Scientist: The target is Importin 13, with this sequence: MSPLTPPLGVLACSLQTELLPHCGDIPRVGQVVQEDGKLLLQAVLEAIGGQSSRSLMDQFADVLFSLNKHCFALLTVWLKEVLQPPGFPSSRVSAEQKETFSQQILRERVNKRRVKEIVKEFTLLCRGLHGTEYAAEY

The starting minibinder is: SKLNKFLVKYIIAFIESYDGIEEAIKKHKEEVKSGKPSKSDSEKKFQVEFLDYAEKMIEAKKNGDKKAYEKLKKEFKKKFAN

The predicted pose of the binder on its target:
Amino acid sequence: MSPLTPPLGVLACSLQTELLPHCGDIPRVGQVVQEDGKLLLQAVLEAIGGQSSRSLMDQFADVLFSLNKHCFALLTVWLKEVLQPPGFPSSRVSAEQKETFSQQILRERVNKRRVKEIVKEFTLLCRGLHGTEYAAEY
Amino acid sequence: SKLNKFLVKYIIAFIESYDGIEEAIKKHKEEVKSGKPSKSDSEKKFQVEFLDYAEKMIEAKKNGDKKAYEKLKKEFKKKFAN
């Protein structure tokens, strides 16, 4: 079951994207993000690996882009920790593919369109759709 | 869910520590009402309710009504941190 299921899923993504720029300037908010913000990353990746609507891929990309821009040091650690277990977010992706994805996200600090492409490609890999006719629907 | 608990904690922290939260809540409420992105009616209703509670907490804080604020905060947690 995806933790980004309705009714809060899309709102969670948009609020995070809007408000994350302030986590460095507001110590109390920074503490909440530091303690529990990993849950947001885990939920986004779980949704990518599961059956969430392809219409949410742009929102997931926006969250990752915002985390990379405003919480880079945390994101670096969280990606390693969340992706370490085999079979997460999908049994279809290898450790090497997960490492490639992590480095692609972490390197992309400016180009939102590129982040969307990275997320769509990883989603296709997770779901076994890479190189199929269904890939065009993403 | 643990994500919902995080989101509730996160919004409360902003209400208590960031004056710009009111403008952000208003903006997202208008975006939800406009139907952008596309959503079911039940999803919109629930999201508007979440933002309405946040607005009520902000108003109670501005009025200095600590009892109203704490009551709304408890209700907000109970309703949305599932």

Colleague: Every structure and binding outcome here is predicted by a computational model, not measured.

Scientist: In the model, do the binder substitutions L7I and F80W tighten or loosen the complex?

Colleague: They tighten the modelled complex, so this variant becomes the incumbent, the design to beat. In the binder's first helix, position 7 trades contact with the target's A12 for L8. In the fourth helix, F80 only grazes that leucine, and W80 finds no lasting partner. These contacts don't explain the gain.

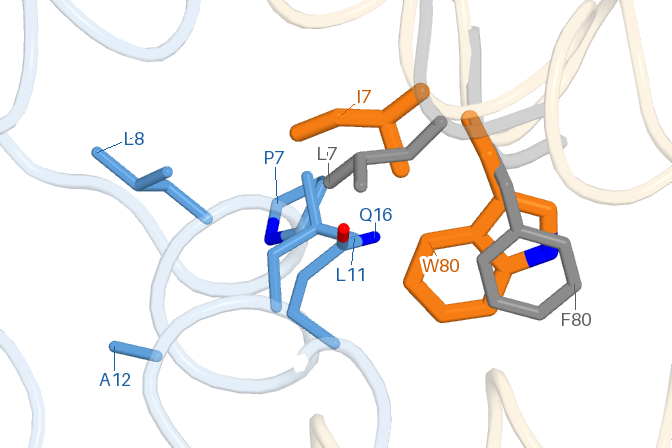
L7I and F80W near target P7, L8, L11, A12 and Q16, with old side chains gray, new ones orange and target residues blue. Only one of the repeated predictions is pictured each time, with dashes for its possible hydrogen bonds; the text follows the consensus of the predictions, so the two can differ.

Scientist: Do L3E, Y18P and A24E make it a weaker binder?

Colleague: Yes, far weaker in the prediction, so the incumbent stays. In the first helix, E3 loses the target's L39 and lies against P3, L4 and A43. In the following loop, proline gives up Y18's hydrogen bond to target H22 and its packing on H22 and I26. In the second helix, E24 meets target L19. Two charges against nonpolar surface and a lost aromatic contact could each contribute.

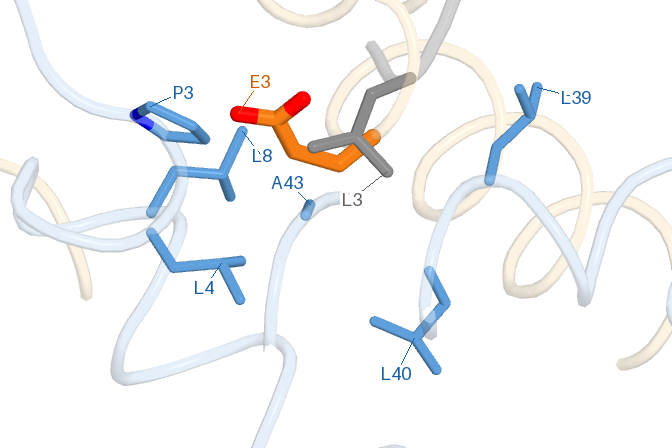
L3E with target P3, L4, L8, L39, L40 and A43.

Scientist: What would you expect from L3Y with F46Y?

Colleague: Expect roughly unchanged binding, and the same incumbent. Y3 leaves the target's L39 but spreads across P3, L4, A12, L40 and A43. In the third helix, Y46 keeps target P7 and adds L8. Covering more surface evidently doesn't guarantee a better prediction.

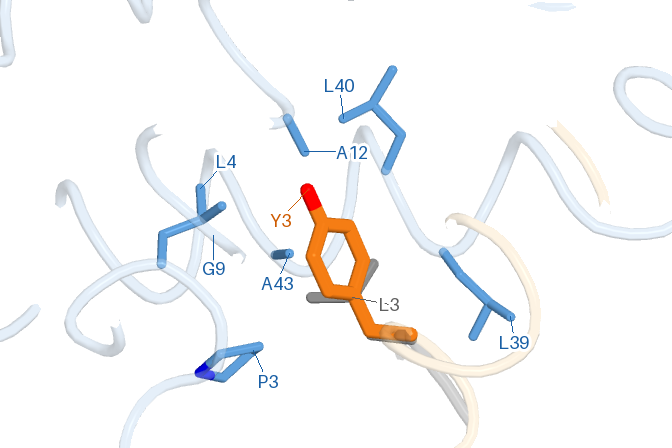
L3Y with target P3, L4, G9, A12, L39, L40 and A43.

Scientist: True or false: a variant with F6Q, I7F and S17L would outperform the incumbent.

Colleague: False, it is predicted to do far worse. All three sit in the first helix, and the binder shifts on the target. F6 lies on the target's V32, D36 and G37, whereas Q6 ends up by L39 and A43. F7 moves to target G9, A12 and L40, and L17 reaches Q31 and V32. Losing an aromatic anchor while enlarging its neighbour may unseat the helix, though the effects can't be separated.

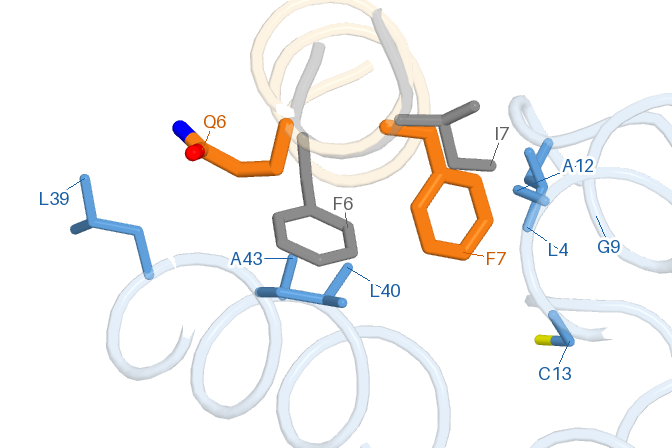
F6Q and I7F with target L4, G9, A12, C13, L39, L40 and A43, the old binder overlaid on the new pose.

Scientist: Would a variant with L3M and L51V be preferred over the incumbent?

Colleague: No, the incumbent is predicted to bind better. M3 keeps the target's A43 and swaps L39 for L40, while position 51 has no stable target contact either way. The contacts offer no clear cause, although valine generally suits a helix less well than leucine.

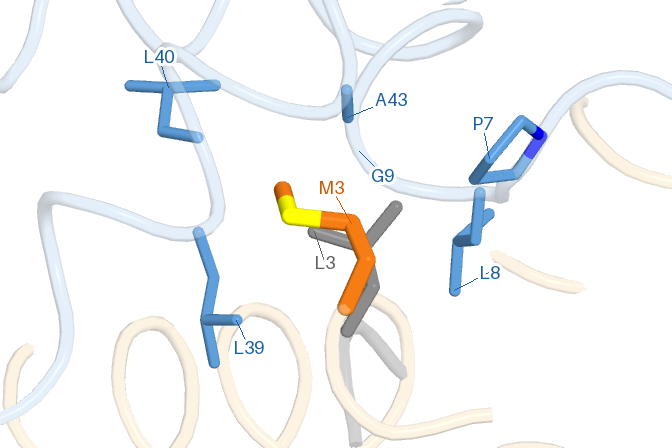
L3M with target P7, L8, G9, L39, L40 and A43.

Scientist: Do L3Q, Y10F and P37F tighten or loosen the modelled complex?

Colleague: They tighten it in the model, and all three carry forward. Q3 leaves the target's L39 and A43 for A12 and a hydrogen bond to Q16. In the same helix, F10 loses the tyrosine's hydrogen bond to that glutamine but adds target L20 and V29 to its packing on Q16, L19 and V33. In a loop, position 37 moves from target Q59 onto V10, L11 and S14. The binder also gains a salt bridge from K2 to target E46. Plausibly, the rings cover nonpolar patches while Q3 takes over the polar job, but no single substitution can claim the credit.

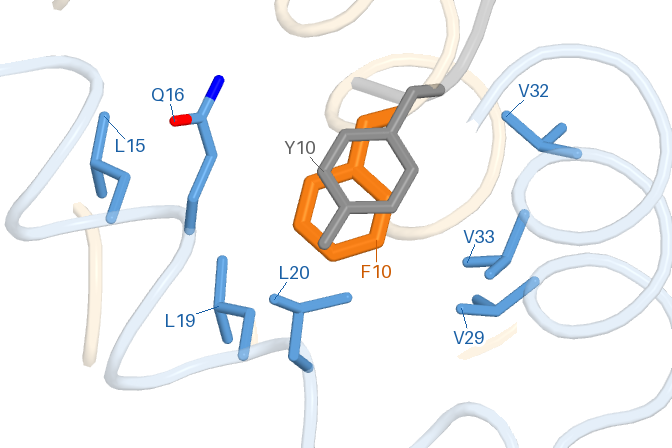
Y10F with target L15, Q16, L19, L20, V29, V32 and V33.

Scientist: Is the binder any weaker with K9L, A24V and D52E?

Colleague: Not weaker; predicted to be stronger, in fact, making this the new incumbent. In the first helix, L9 still touches the target's D36 but forfeits the lysine's salt bridge. V24 rests against target E18 and L19, which alanine hardly reaches. Position 52 stays off the interface. Filling a small gap at 24 is a reasonable explanation, though unproven.

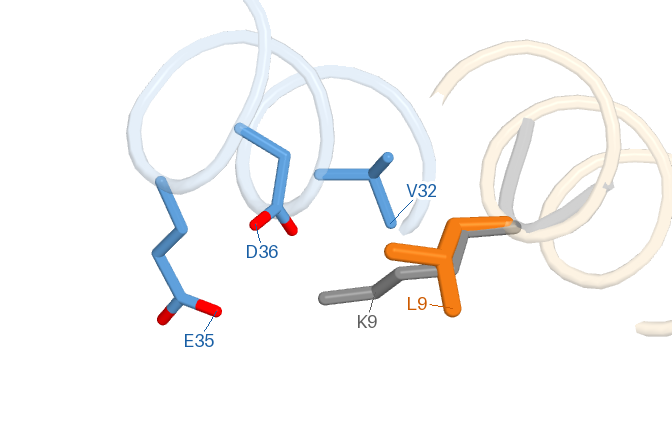
K9L with target V32, E35 and D36.

Scientist: What should I expect from F37M and F50M?

Colleague: Expect weaker binding, so neither is kept. M37 holds the target's V10 and S14 but loses L11. In the third helix, M50 touches target L8 just as phenylalanine does. Flexible methionines may cover these nonpolar patches less snugly than flat rings.

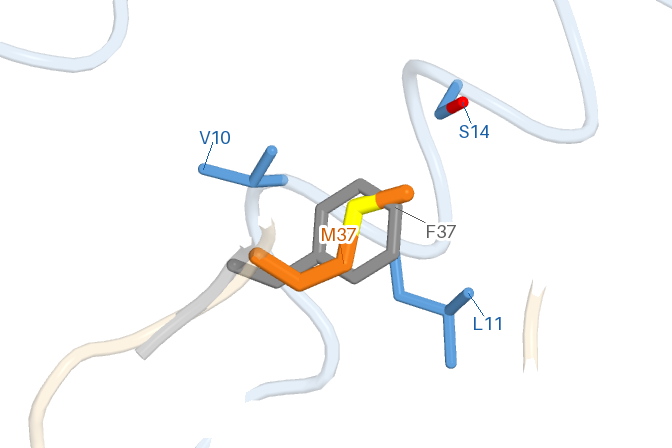
F37M with target V10, L11 and S14.

Scientist: True or false: E16D, F37W and W80H together would beat the incumbent.

Colleague: False, the model has them underperforming. In the first helix, D16 preserves the salt bridge to the target's R28. W37 loses target L11, as methionine does, and H80 only brushes L8, which W80 packs against in the incumbent. Position 37 may need phenylalanine's particular shape, though the thinner contact at 80 could also matter.

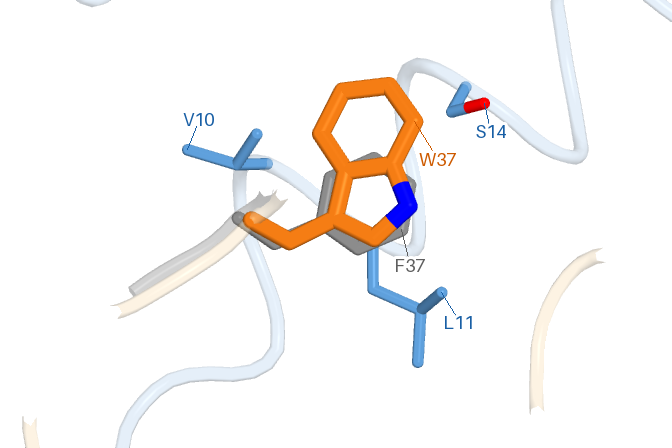
F37W with target V10, L11 and S14.

Scientist: Would you prefer a variant with K2S, Y18D and S42P?

Colleague: No, the prediction favors the incumbent. At the start of the first helix, K2 lies along the target's L39 and Q42 and pairs with E46; serine retains only L39. D18 abandons target H22 and I26. Position 42 has no lasting target contact, but proline could disturb the third helix. Any of these might contribute.

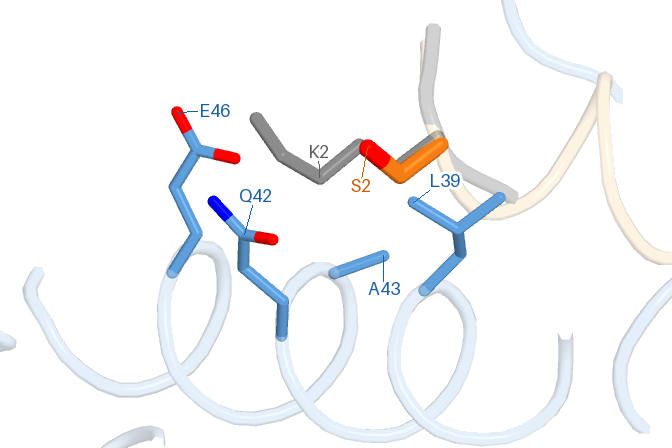
K2S with target L39, Q42, A43 and E46.

Scientist: Do K2Y and S17A tighten or loosen the complex?

Colleague: They loosen the computed complex, and are dropped. Y2 keeps the target's L39 and Q42 but cannot form the salt bridge with E46. A17 touches target R28 much as serine does. Both replacements of K2 lose that bridge and appear in poorer variants, which suggests the positive charge is useful.

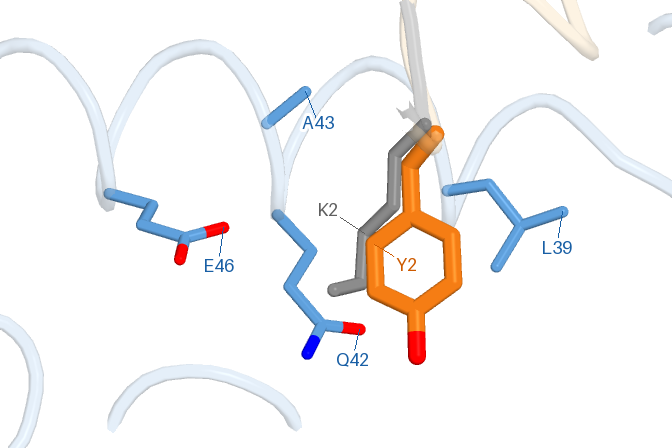
K2Y with target L39, Q42, A43 and E46.

Scientist: Would K27A with E43D weaken binding?

Colleague: Not weaker, just about equivalent in the model, so the incumbent stands. A27, in the second helix, loses the salt bridge to the target's E18. Position 43, in the third, only skims target P7 with either acid. This bridge seems dispensable, perhaps because water competes well for exposed charges.

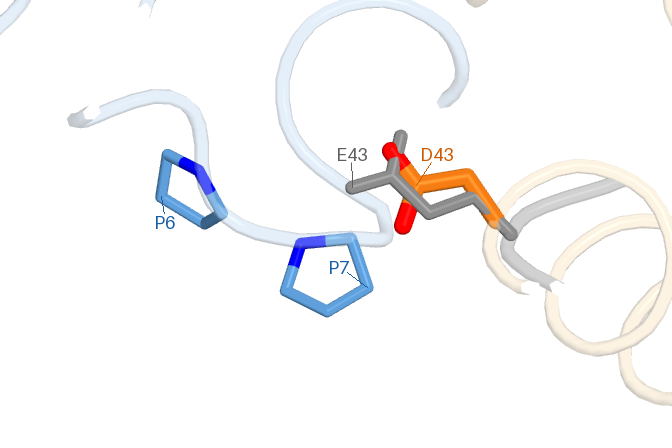
E43D with target P6 and P7.

Scientist: What would you expect if E43D came with L9K instead?

Colleague: Expect much the same binding, with no change of incumbent. K9 restores the salt bridge to the target's D36, and D43 settles against target P7. The bridge brings no evident benefit, and the tie suggests that K9L does little for the earlier gain.

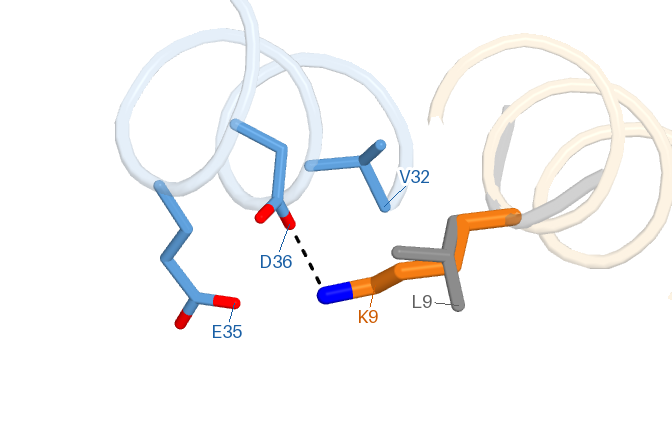
L9K with target V32, E35 and D36.

Scientist: True or false: N4W with A13S would outperform the incumbent.

Colleague: False, it is predicted to fall behind. Both sit in the first helix. W4 packs against the target's L8, which asparagine scarcely reaches, and S13 keeps alanine's contacts with target R28, V29 and V32. A hydroxyl beside two valines may be costly, or tryptophan may nudge the helix, since the binder's Q3 loses target F60.

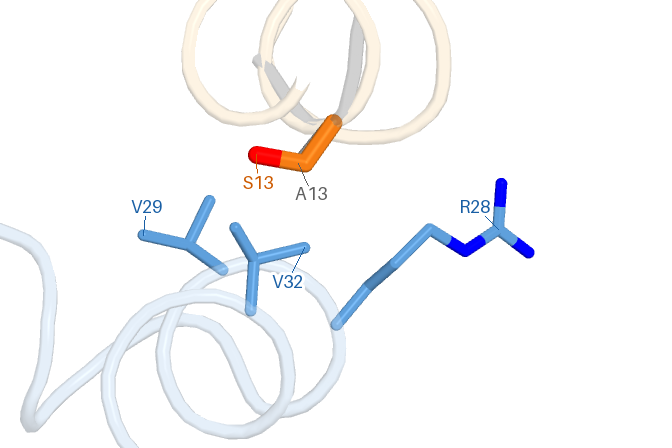
A13S with target R28, V29 and V32.

Scientist: Would F14V, K27I and E43S give a preferable variant?

Colleague: No; neither design is predicted to bind better, so the incumbent remains. In the first helix, V14 keeps the target's L19 but loses H22 and V29. I27 gives up the bridge to target E18, again without apparent cost, and S43 touches P7. The binder's Y18 gains target L19 and a hydrogen bond to H22, which may compensate for the missing ring.

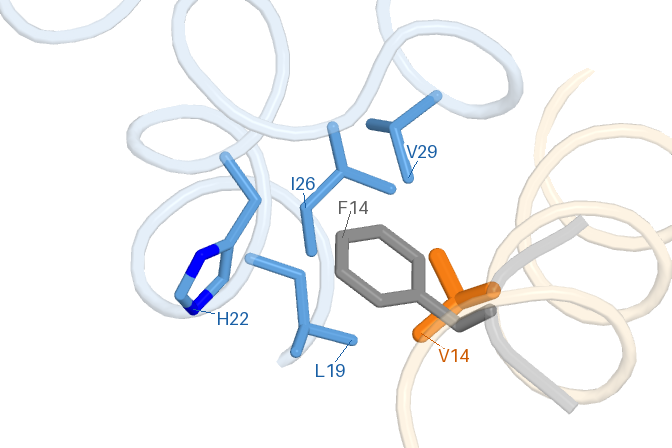
F14V with target L19, H22, I26 and V29.

Scientist: Do I11F, V24W and H28Y tighten or loosen the complex?

Colleague: They loosen it greatly in the model, so none is kept. In the first helix, F11 presses on the target's L15 and L19, which isoleucine only grazes. In the second, W24 keeps target E18 and L19, while Y28 retains histidine's contacts with L11, L15 and S14 and adds hydrogen bonds to E18 and the S14 backbone. However, the binder's I7 loses target A12, and its F10 loses Q16. Three larger side chains may overcrowd the region and displace the first helix.

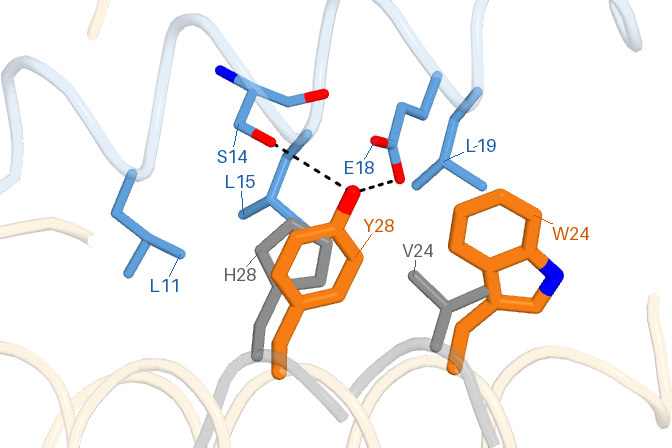
H28Y and V24W with target L11, S14, L15, E18 and L19.

Scientist: Which design is best overall?

Colleague: The one carrying L3Q, L7I, K9L, Y10F, A24V, P37F, D52E and F80W. It is predicted to bind far better than the start, with a confidently modelled interface. Its sequence is: SKQNKFIVLFIIAFIESYDGIEEVIKKHKEEVKSGKFSKSDSEKKFQVEFLEYAEKMIEAKKNGDKKAYEKLKKEFKKKWAN

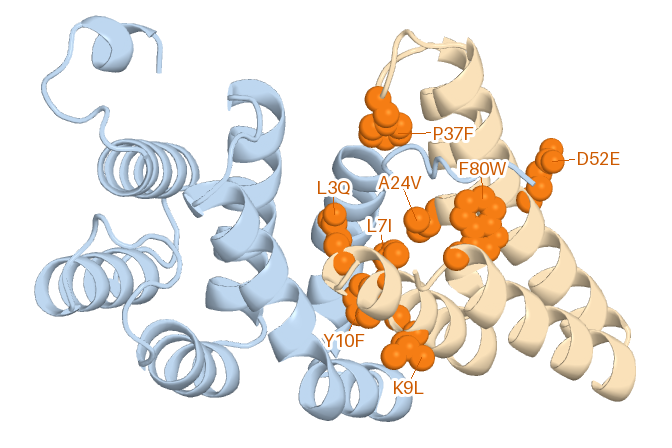
The whole final complex, with the target pale blue, the binder pale orange and side chains that differ from the start as orange spheres.

Scientist: So what does this target want from a binder?

Colleague: The predictions favor closely fitted nonpolar side chains with a few polar partners, though every preference is inferred from grouped substitutions. Along the binder's first helix, F6, I7, F10 and a small A13 cover the target surface around A12, Q16, L19, V29 and V33. Q3 offers a hydrogen bond to target Q16, and K2 a positive charge for target E46. Beyond that helix, the model favors an aromatic at 18 against target H22 and I26, a modest nonpolar residue at 24 beside target L19, and phenylalanine at 37 over target V10 and L11.

Binder positions 9, 14, 27 and 43 look more forgiving, and the salt bridges to target D36 and E18 appear optional. The predictions argue against removing the rings at 6 or 18, placing acids against nonpolar patches, and adding bulk at 11, 24 and 28 together.